A phenylalanine on a loop just beyond a helix marked this site on the tRNA(fMet)-specific endonuclease VapC from Methanobacteriaceae. Nonpolar helical side chains lay around it, with polar and charged ones farther out. The binder was a nanobody of 123 residues. All structures and changes in binding described here were computational predictions, and none was confirmed by measurement.

Target sequence: MIFIDTGFIVGLVDSNDQWHNHAASLVSKINNEKRVICNAVIIESLNTIGKRLGSEAIKQLYINLKENFIIYNENRALYDKAVSTQIKYGGKLSLADSIIIEIMKELNITKIVSFDHHFDNKEKIVRIAH

Starting nanobody: QVQLQESGGGLVQAGGSLRVSCAASGRTASKYTLAWFRQAPGKEREFLAAMNSRGSTKYGDSVRGRFTISRDYAKNSVDLQLDGLRPEDTAVYYCAATEGIFLYPYDLFFSYWGQGTQVTVSS

Predicted starting complex, target first:
Amino acid sequence: MIFIDTGFIVGLVDSNDQWHNHAASLVSKINNEKRVICNAVIIESLNTIGKRLGSEAIKQLYINLKENFIIYNENRALYDKAVSTQIKYGGKLSLADSIIIEIMKELNITKIVSFDHHFDNKEKIVRIAH
Amino acid sequence: QVQLQESGGGLVQAGGSLRVSCAASGRTASKYTLAWFRQAPGKEREFLAAMNSRGSTKYGDSVRGRFTISRDYAKNSVDLQLDGLRPEDTAVYYCAATEGIFLYPYDLFFSYWGQGTQVTVSS
Repeated sequence: MIFIDTGFIVGLVDSNDQWHNHAASLVSKINNEKRVICNAVIIESLNTIGKRLGSEAIKQLYINLKENFIIYNENRALYDKAVSTQIKYGGKLSLADSIIIEIMKELNITKIVSFDHHFDNKEKIVRIAH
Repeated sequence: QVQLQESGGGLVQAGGSLRVSCAASGRTASKYTLAWFRQAPGKEREFLAAMNSRGSTKYGDSVRGRFTISRDYAKNSVDLQLDGLRPEDTAVYYCAATEGIFLYPYDLFFSYWGQGTQVTVSS
């Protein structure tokens, strides 16, 4: 299993995104993996794509995420852990990044596709960006 | 829900042509983007072509000018005309479908897949 961050999804979908070519080149590395996202990733992805590309892109992306990704549904217990992780790193991680770290721990996922350097040197996480 | 069935695969000599067809069935099949991918043994799945419900098309760079996608909206079928075939075109050819009009050439965005049809090009 591999975790998928918002930056990959947005980079893949928006051809004008600074990460578009990086995201497109990474598809082949993740095609055979079970791809995991969470509600925080869905929220960020749809908000960003909606602002950039409009309502038809929101509709299509939401269907694609539901049908082609494993969605972890974060509950209160996971949020409690995520807030503790955010505090552990001095508030330098966003709550969304802290949620992702706690999901990866719970599911024993070590690999993340992300263009966010904040995952570097965190826990046992290996960031795949190229 | 969409169900996809490919046909028209077979053996052909280099320089030859084949037409592969995909029948799409289901209540809303006419609204889907239909696409062709292929996968050779030991290789990654490769995007070939797509057509959305409005007739817009996208082609993979490796097959541009040799392959032509066409769609019969009355039959809910999509065909891929394979011209100038080479031994390296030998693969299983897959039909795929996704909801929406944006032509993303990434298999991870396609929700419905056929079982594939074998195309073999002899030298």

Residues were numbered sequentially along each chain, without an antibody numbering scheme. The nanobody met the target mainly through its third hypervariable loop, CDR3, helped by framework Glu44 against target Ser28. Each step was made on, and compared with, the best design so far, called the template.

In the first step, CDR3 Gly100 to Ala had no appreciable effect on predicted binding. The glycine had only grazed target Gln60, whereas the new methyl group rested on target Ile63. Binder Thr98 and Glu99 shifted their contacts toward target Glu67, and binder Phe102 lost a backbone hydrogen bond to Gln60. Gains and losses seemed to cancel, and the template was unchanged.

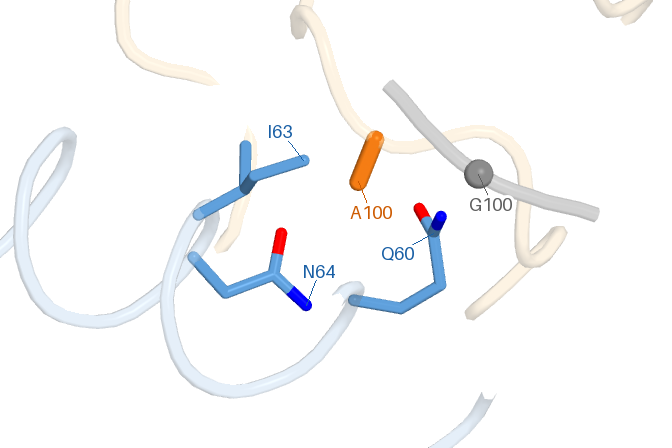
Gly100 to Ala near target Gln60, Ile63 and Asn64, with the old side chain gray, the new one orange and target residues blue. Dashes in these pictures mark polar contacts in a single prediction; a bond that most other predictions lack is treated as absent in the text.

Predicted affinity after Phe109 to Asn and Phe110 to Lys, both in CDR3, stood far below that of the template. The variant could not be placed reliably on the target. Binder Phe109 had lain against target Leu12, Val13, Leu61, Asn64 and Phe69, while Phe110 had only brushed Asn68. Removing the ring from that largely nonpolar surface was the likelier cause, although the paired substitutions could not be separated.

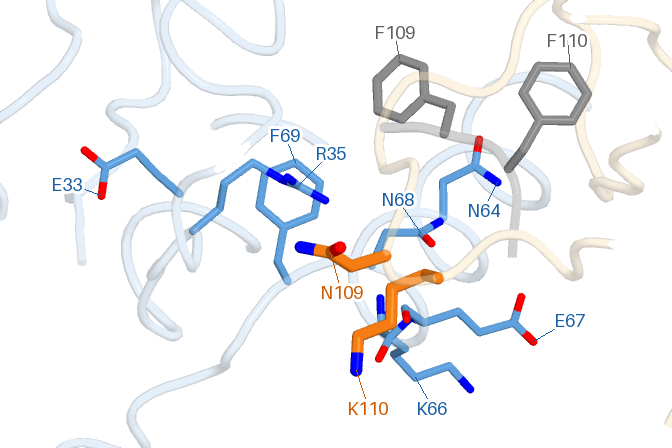
Phe109 to Asn and Phe110 to Lys, overlaid on the template's pose near target Asn64, Glu67, Asn68 and Phe69.

The variant combining Thr98 to Gly and Leu108 to Glu in CDR3 was predicted to be strongly affinity-lowering, and it too lacked a dependable bound structure. Binder Thr98 had hydrogen-bonded to target Asn64, and Leu108 had nestled among target Phe8, Leu12, Val27, Ile30 and Phe69. Glycine has no hydroxyl to offer, and a carboxylate gives up favorable hydration on entering a hydrophobic pocket. Either could have contributed.

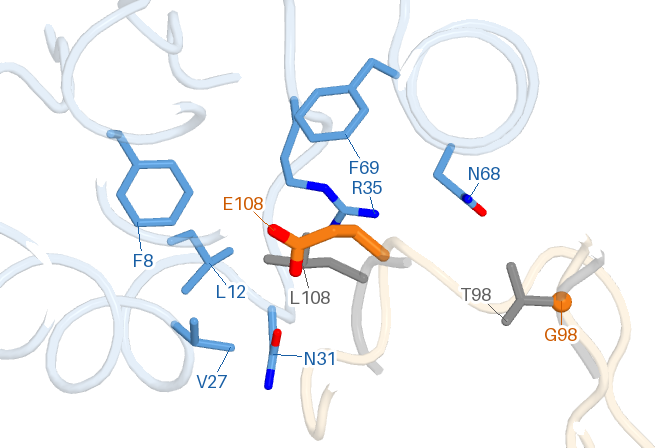
Leu108 to Glu and Thr98 to Gly, overlaid on the template's pose with target Phe8, Leu12, Val27 and Phe69.

Following Ile101 to Ser in CDR3, together with Phe109 to Asn, computed affinity fell sharply, and no credible complex emerged. Binder Ile101 had bonded to target Gln60 through its backbone, which serine could in principle also do. Suspicion therefore fell again on the small amide at 109, though this step did not isolate it.

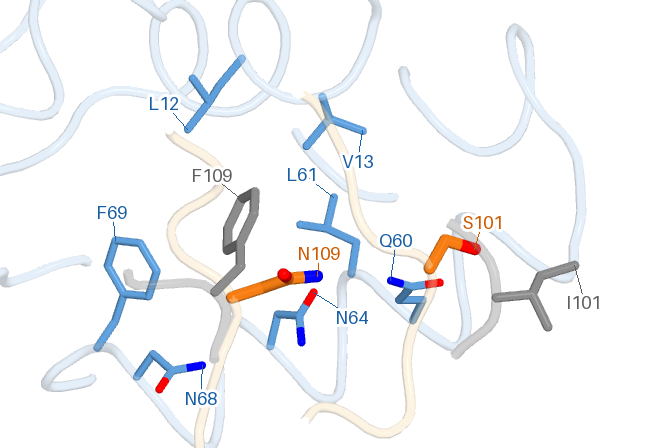
Phe109 to Asn and Ile101 to Ser, overlaid on the template's pose with target Leu12, Val13, Gln60 and Phe69.

After Leu108 to Gln and Ser111 to Asn, the binder was expected to hold the target much more loosely, with its placement uncertain. Ser111, late in CDR3, had hydrogen-bonded to target Glu67 and Asn68, and a longer side chain might have upset that geometry. Glutamine at 108 carried no charge but still brought a polar group to a hydrocarbon lining.

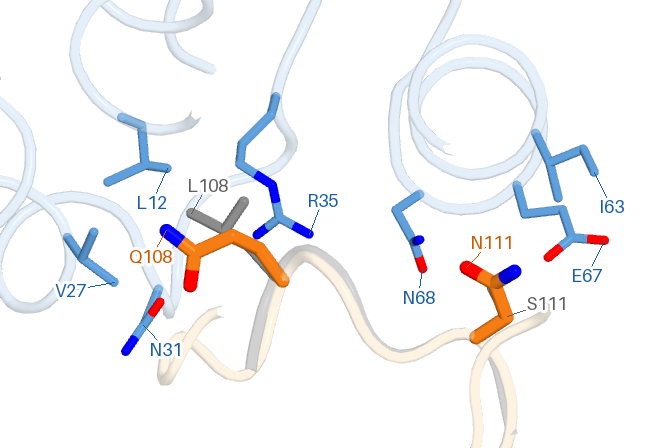
Leu108 to Gln and Ser111 to Asn, overlaid on the template's pose with target Leu12, Val27, Glu67 and Asn68.

Introduced alone, Leu108 to Asp severely impaired predicted binding and left no trustworthy binding mode. Aspartate is branched like leucine and not far from it in size, but ends in charged oxygens where leucine has methyl groups. The pocket around target Phe8, Leu12 and Val27 apparently required nonpolar contact as well as shape.

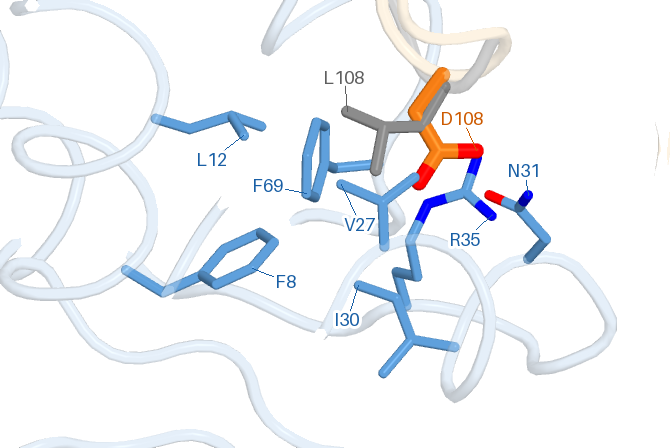
Leu108 to Asp, overlaid on the template's pose among target Phe8, Leu12, Val27, Ile30 and Phe69.

Modelled affinity after Phe109 to Thr lay far beneath the template's, again without a reliable complex. Threonine was probably too short and polar to span the surface from target Leu12 and Val13 to Phe69. One substitution here was thus enough to disrupt the modelled interface, in keeping with both asparagine variants.

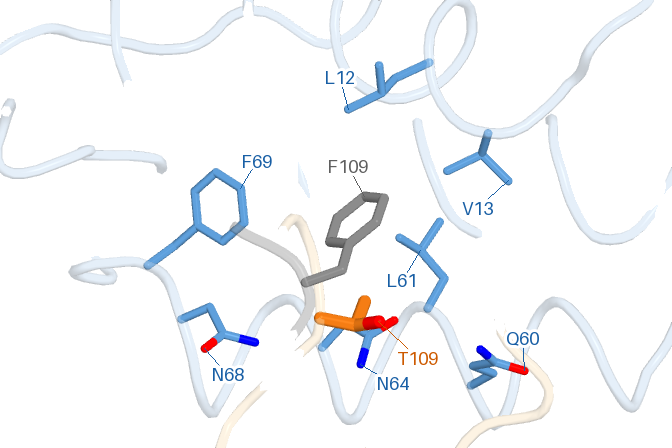
Phe109 to Thr, overlaid on the template's pose among target Leu12, Val13, Leu61, Asn64 and Phe69.

Tyr106 to Phe with Asp107 to Pro, neighbors in CDR3, gave a variant predicted to be markedly affinity-lowering. Its position on the target was unresolved. Binder Tyr106 had covered target Leu12, Ala24 and Val27, and Asp107 had hydrogen-bonded to Asn31. Phenylalanine kept the ring, whereas proline removed the bonding side chain and constrained the backbone just before Leu108. Proline was the more plausible cause, but was not tested alone. The starting design remained the template.

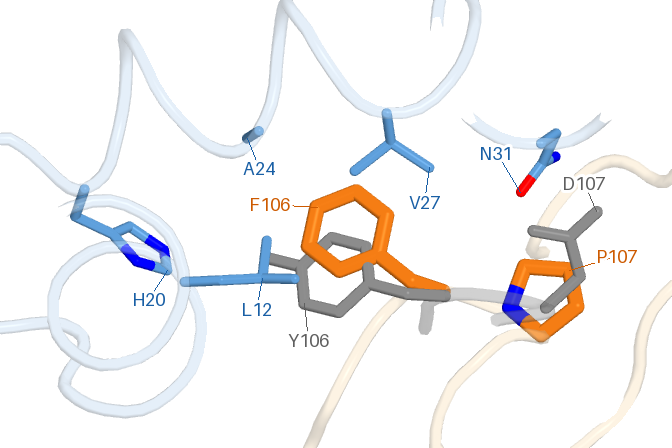
Tyr106 to Phe and Asp107 to Pro near target Leu12, Ala24, Val27 and Asn31.

With Thr33 to Ala in CDR1 and Phe102 to Leu in CDR3, predicted affinity increased. Neither residue at 33 touched the target steadily. Leucine kept the phenylalanine's contacts with target Glu56, Ala57 and Gln60, including the backbone hydrogen bond to Gln60. Binder Ile101 gained packing against Glu56, and Asp107 against Asn31. The loop may have settled more closely, but neither substitution could be credited alone. Both entered the template.

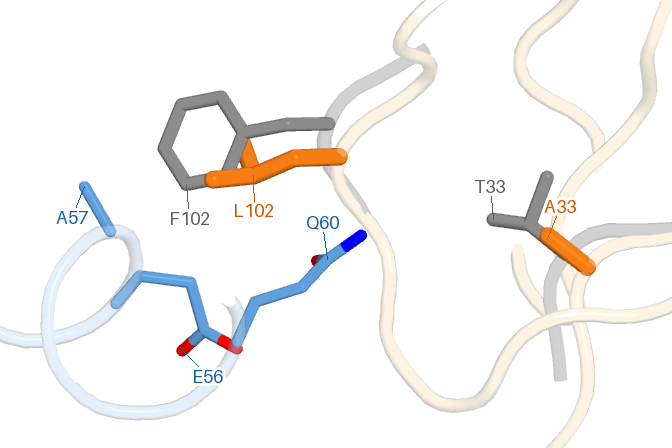
Phe102 to Leu and Thr33 to Ala, with target Glu56, Ala57 and Gln60.

After Leu102 to Ser, the binder was predicted to grip the target far more loosely than this new template did. The backbone bond to target Gln60 survived, but packing against Glu56, Ala57 and Gln60 vanished. Binder Leu108 also lost touch with target Phe8. Even this rather polar stretch of helix seemed to need a substantial nonpolar side chain over its carbon atoms.

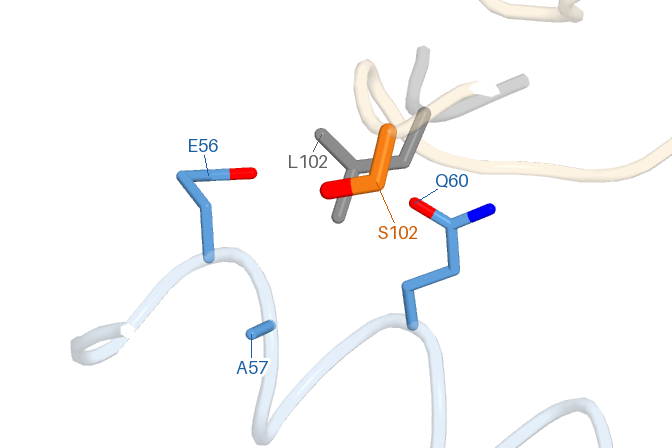
Leu102 to Ser beside target Glu56, Ala57 and Gln60.

Introduced together, Leu102 to Val and Tyr106 to His greatly weakened modelled binding. The shorter valine reached only target Gln60, and the smaller, more polar histidine kept Leu12 and Ala24 but lost Val27. Binder Phe109 also parted from target Phe69. Both substitutions reduced coverage, and their shares of the loss were unknown.

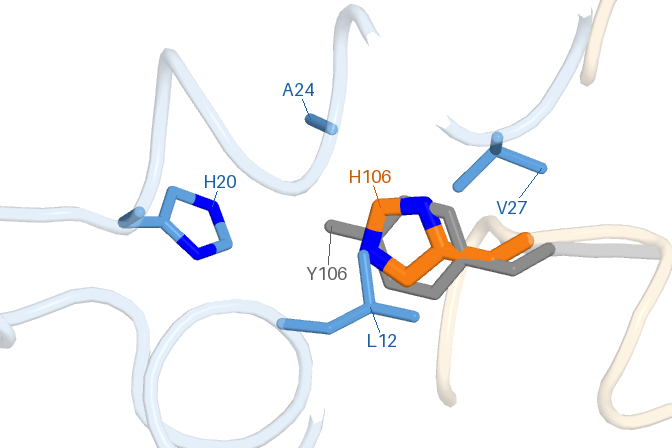
Tyr106 to His beside target Leu12, His20, Ala24 and Val27.

Computed affinity after CDR3 Glu99 to Phe stood above that of the template. The glutamate had touched target Ile63 but placed a negative charge close to target Glu67. Phenylalanine lay across Lys59, Gln60 and Ile63, and its backbone bonded to Gln60 and Asn64. Binder Tyr32 in CDR1 now packed against Glu67 and hydrogen-bonded to it, although Leu102 lost Glu56. Relief of repulsion and broader packing probably both helped, and the substitution was carried forward.

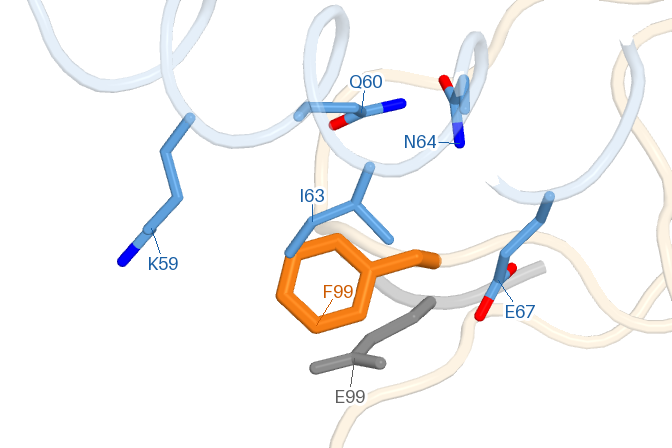
Glu99 to Phe with target Lys59, Gln60, Ile63, Asn64 and Glu67.

The Leu108 to Phe variant was predicted to be affinity-lowering. The ring touched the same target residues as leucine, which by now included Arg35. However, binder Glu44 lost its hydrogen bond to target Ser28, Tyr106 left Ala24, and Asp107 no longer packed against Asn31. The pocket seemed to admit extra bulk only at the expense of surrounding contacts, so leucine stayed.

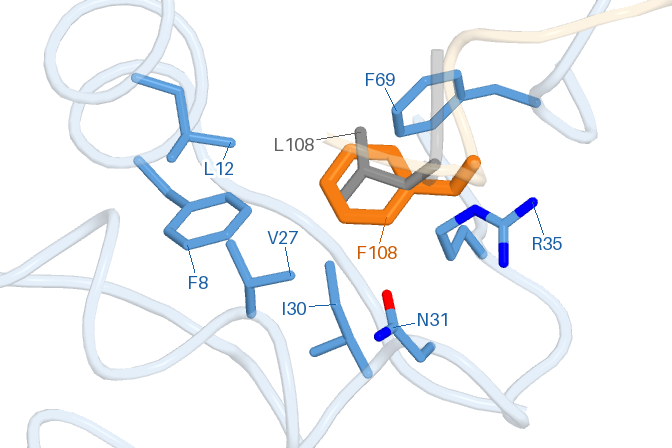
Leu108 to Phe among target Phe8, Leu12, Val27, Ile30, Arg35 and Phe69.

Following Tyr112 to Ser at the end of CDR3, expected affinity was maintained. The tyrosine had merely skimmed target Glu67, and serine made no lasting contact. Binder Ser111 lost its bond to target Asn68 at no evident cost. This ring appeared peripheral, but its removal offered no advantage and was not adopted.

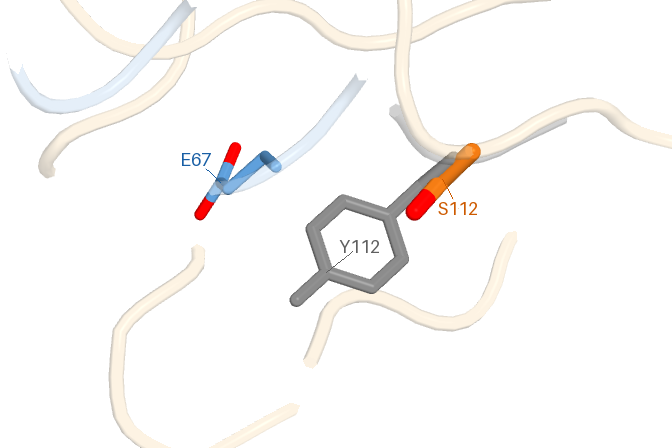
Tyr112 to Ser near target Glu67.

After Ile101 to Phe, the binder was predicted to hold on about as tightly as the template. Both residues packed against target Glu56 and bonded to Gln60 through the backbone. A salt bridge appeared between binder Arg54 and Glu56 without a net benefit, perhaps because exposed ion pairs compete with water. Isoleucine was retained.

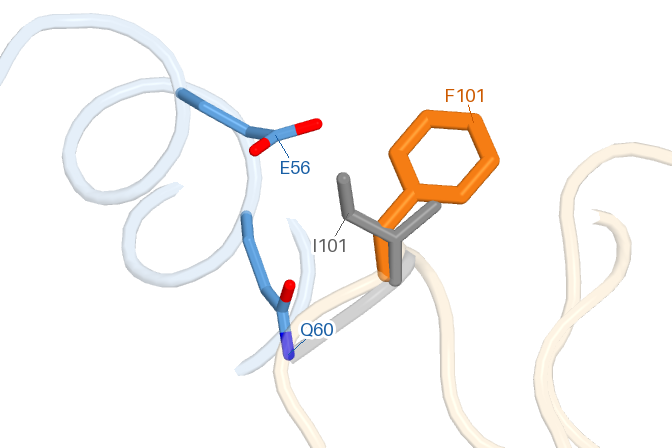
Ile101 to Phe beside target Glu56 and Gln60.

When introduced jointly, Thr98 to Leu and Leu108 to Tyr badly impaired predicted binding. Leucine at 98 could not preserve the hydrogen bond to target Asn64. Tyrosine at 108 bonded to the backbone of target Ile30 and still touched Val27, Ile30 and Arg35, but abandoned Phe8, Leu12 and Phe69. New bonds from binder Tyr104 to target Gln60 and Asn64 did not compensate. An ill-fitting ring agreed with the phenylalanine result, though position 98 may have shared responsibility.

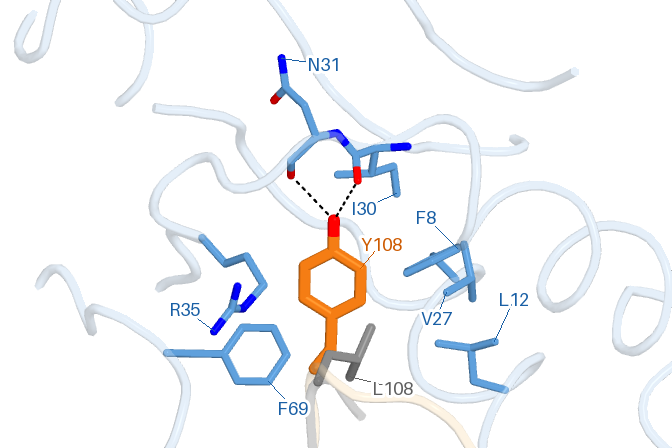
Leu108 to Tyr with target Phe8, Leu12, Val27, Ile30, Arg35 and Phe69.

Predicted affinity after Phe109 to Trp and Ser111 to Tyr fell far short of the template's, and no convincing complex was found. Both substitutions added bulk where the loop already lay close to the target, at Phe69 and at Glu67 and Asn68, respectively. Crowding was a reasonable inference, but could not be assigned to one position.

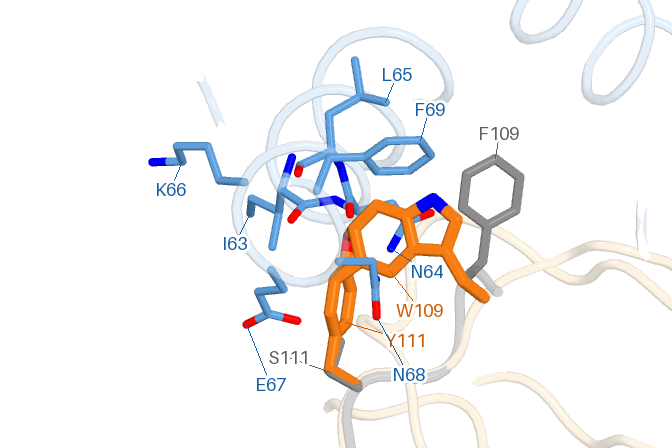
Phe109 to Trp and Ser111 to Tyr, overlaid on the template's pose with target Asn64, Glu67, Asn68 and Phe69.

The best design overall carried Thr33 to Ala, Glu99 to Phe and Phe102 to Leu. It was predicted to bind far better than the starting nanobody, with a confidently modelled interface.

Final nanobody: QVQLQESGGGLVQAGGSLRVSCAASGRTASKYALAWFRQAPGKEREFLAAMNSRGSTKYGDSVRGRFTISRDYAKNSVDLQLDGLRPEDTAVYYCAATFGILLYPYDLFFSYWGQGTQVTVSS

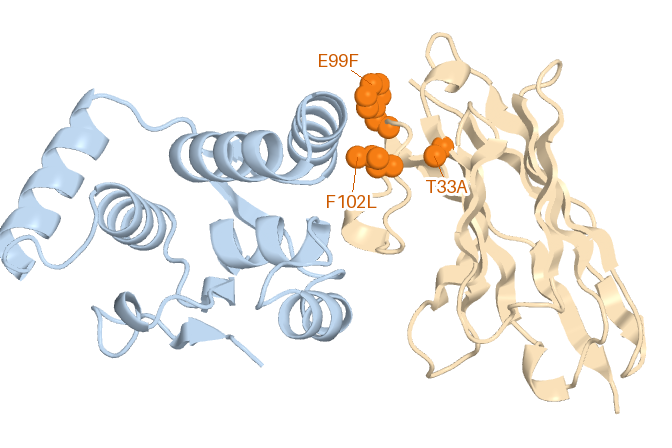
The final complex, with the target pale blue, the binder pale orange and side chains that differ from the start shown as orange spheres.

The predictions favored a hydrophobic core of binder Leu108 and Phe109 against target Phe8, Leu12, Val13, Val27, Ile30 and Phe69. Every variant that altered either residue fared worse, whether the replacement was polar, charged or larger. Along the helix from target Glu56 to Asn64, they favored phenylalanine over an acid at binder 99, a nonpolar side chain with leucine's reach at 102, and backbone hydrogen bonds to Gln60. Binder Thr98, Tyr106, Asp107 and Ser111 seemed best retained, although they were changed only in pairs, while positions 100, 101 and 112 allowed some latitude. The features to avoid were polarity or excess bulk in the core, a shortened side chain at 102 and, probably, negative charge beside target Glu67.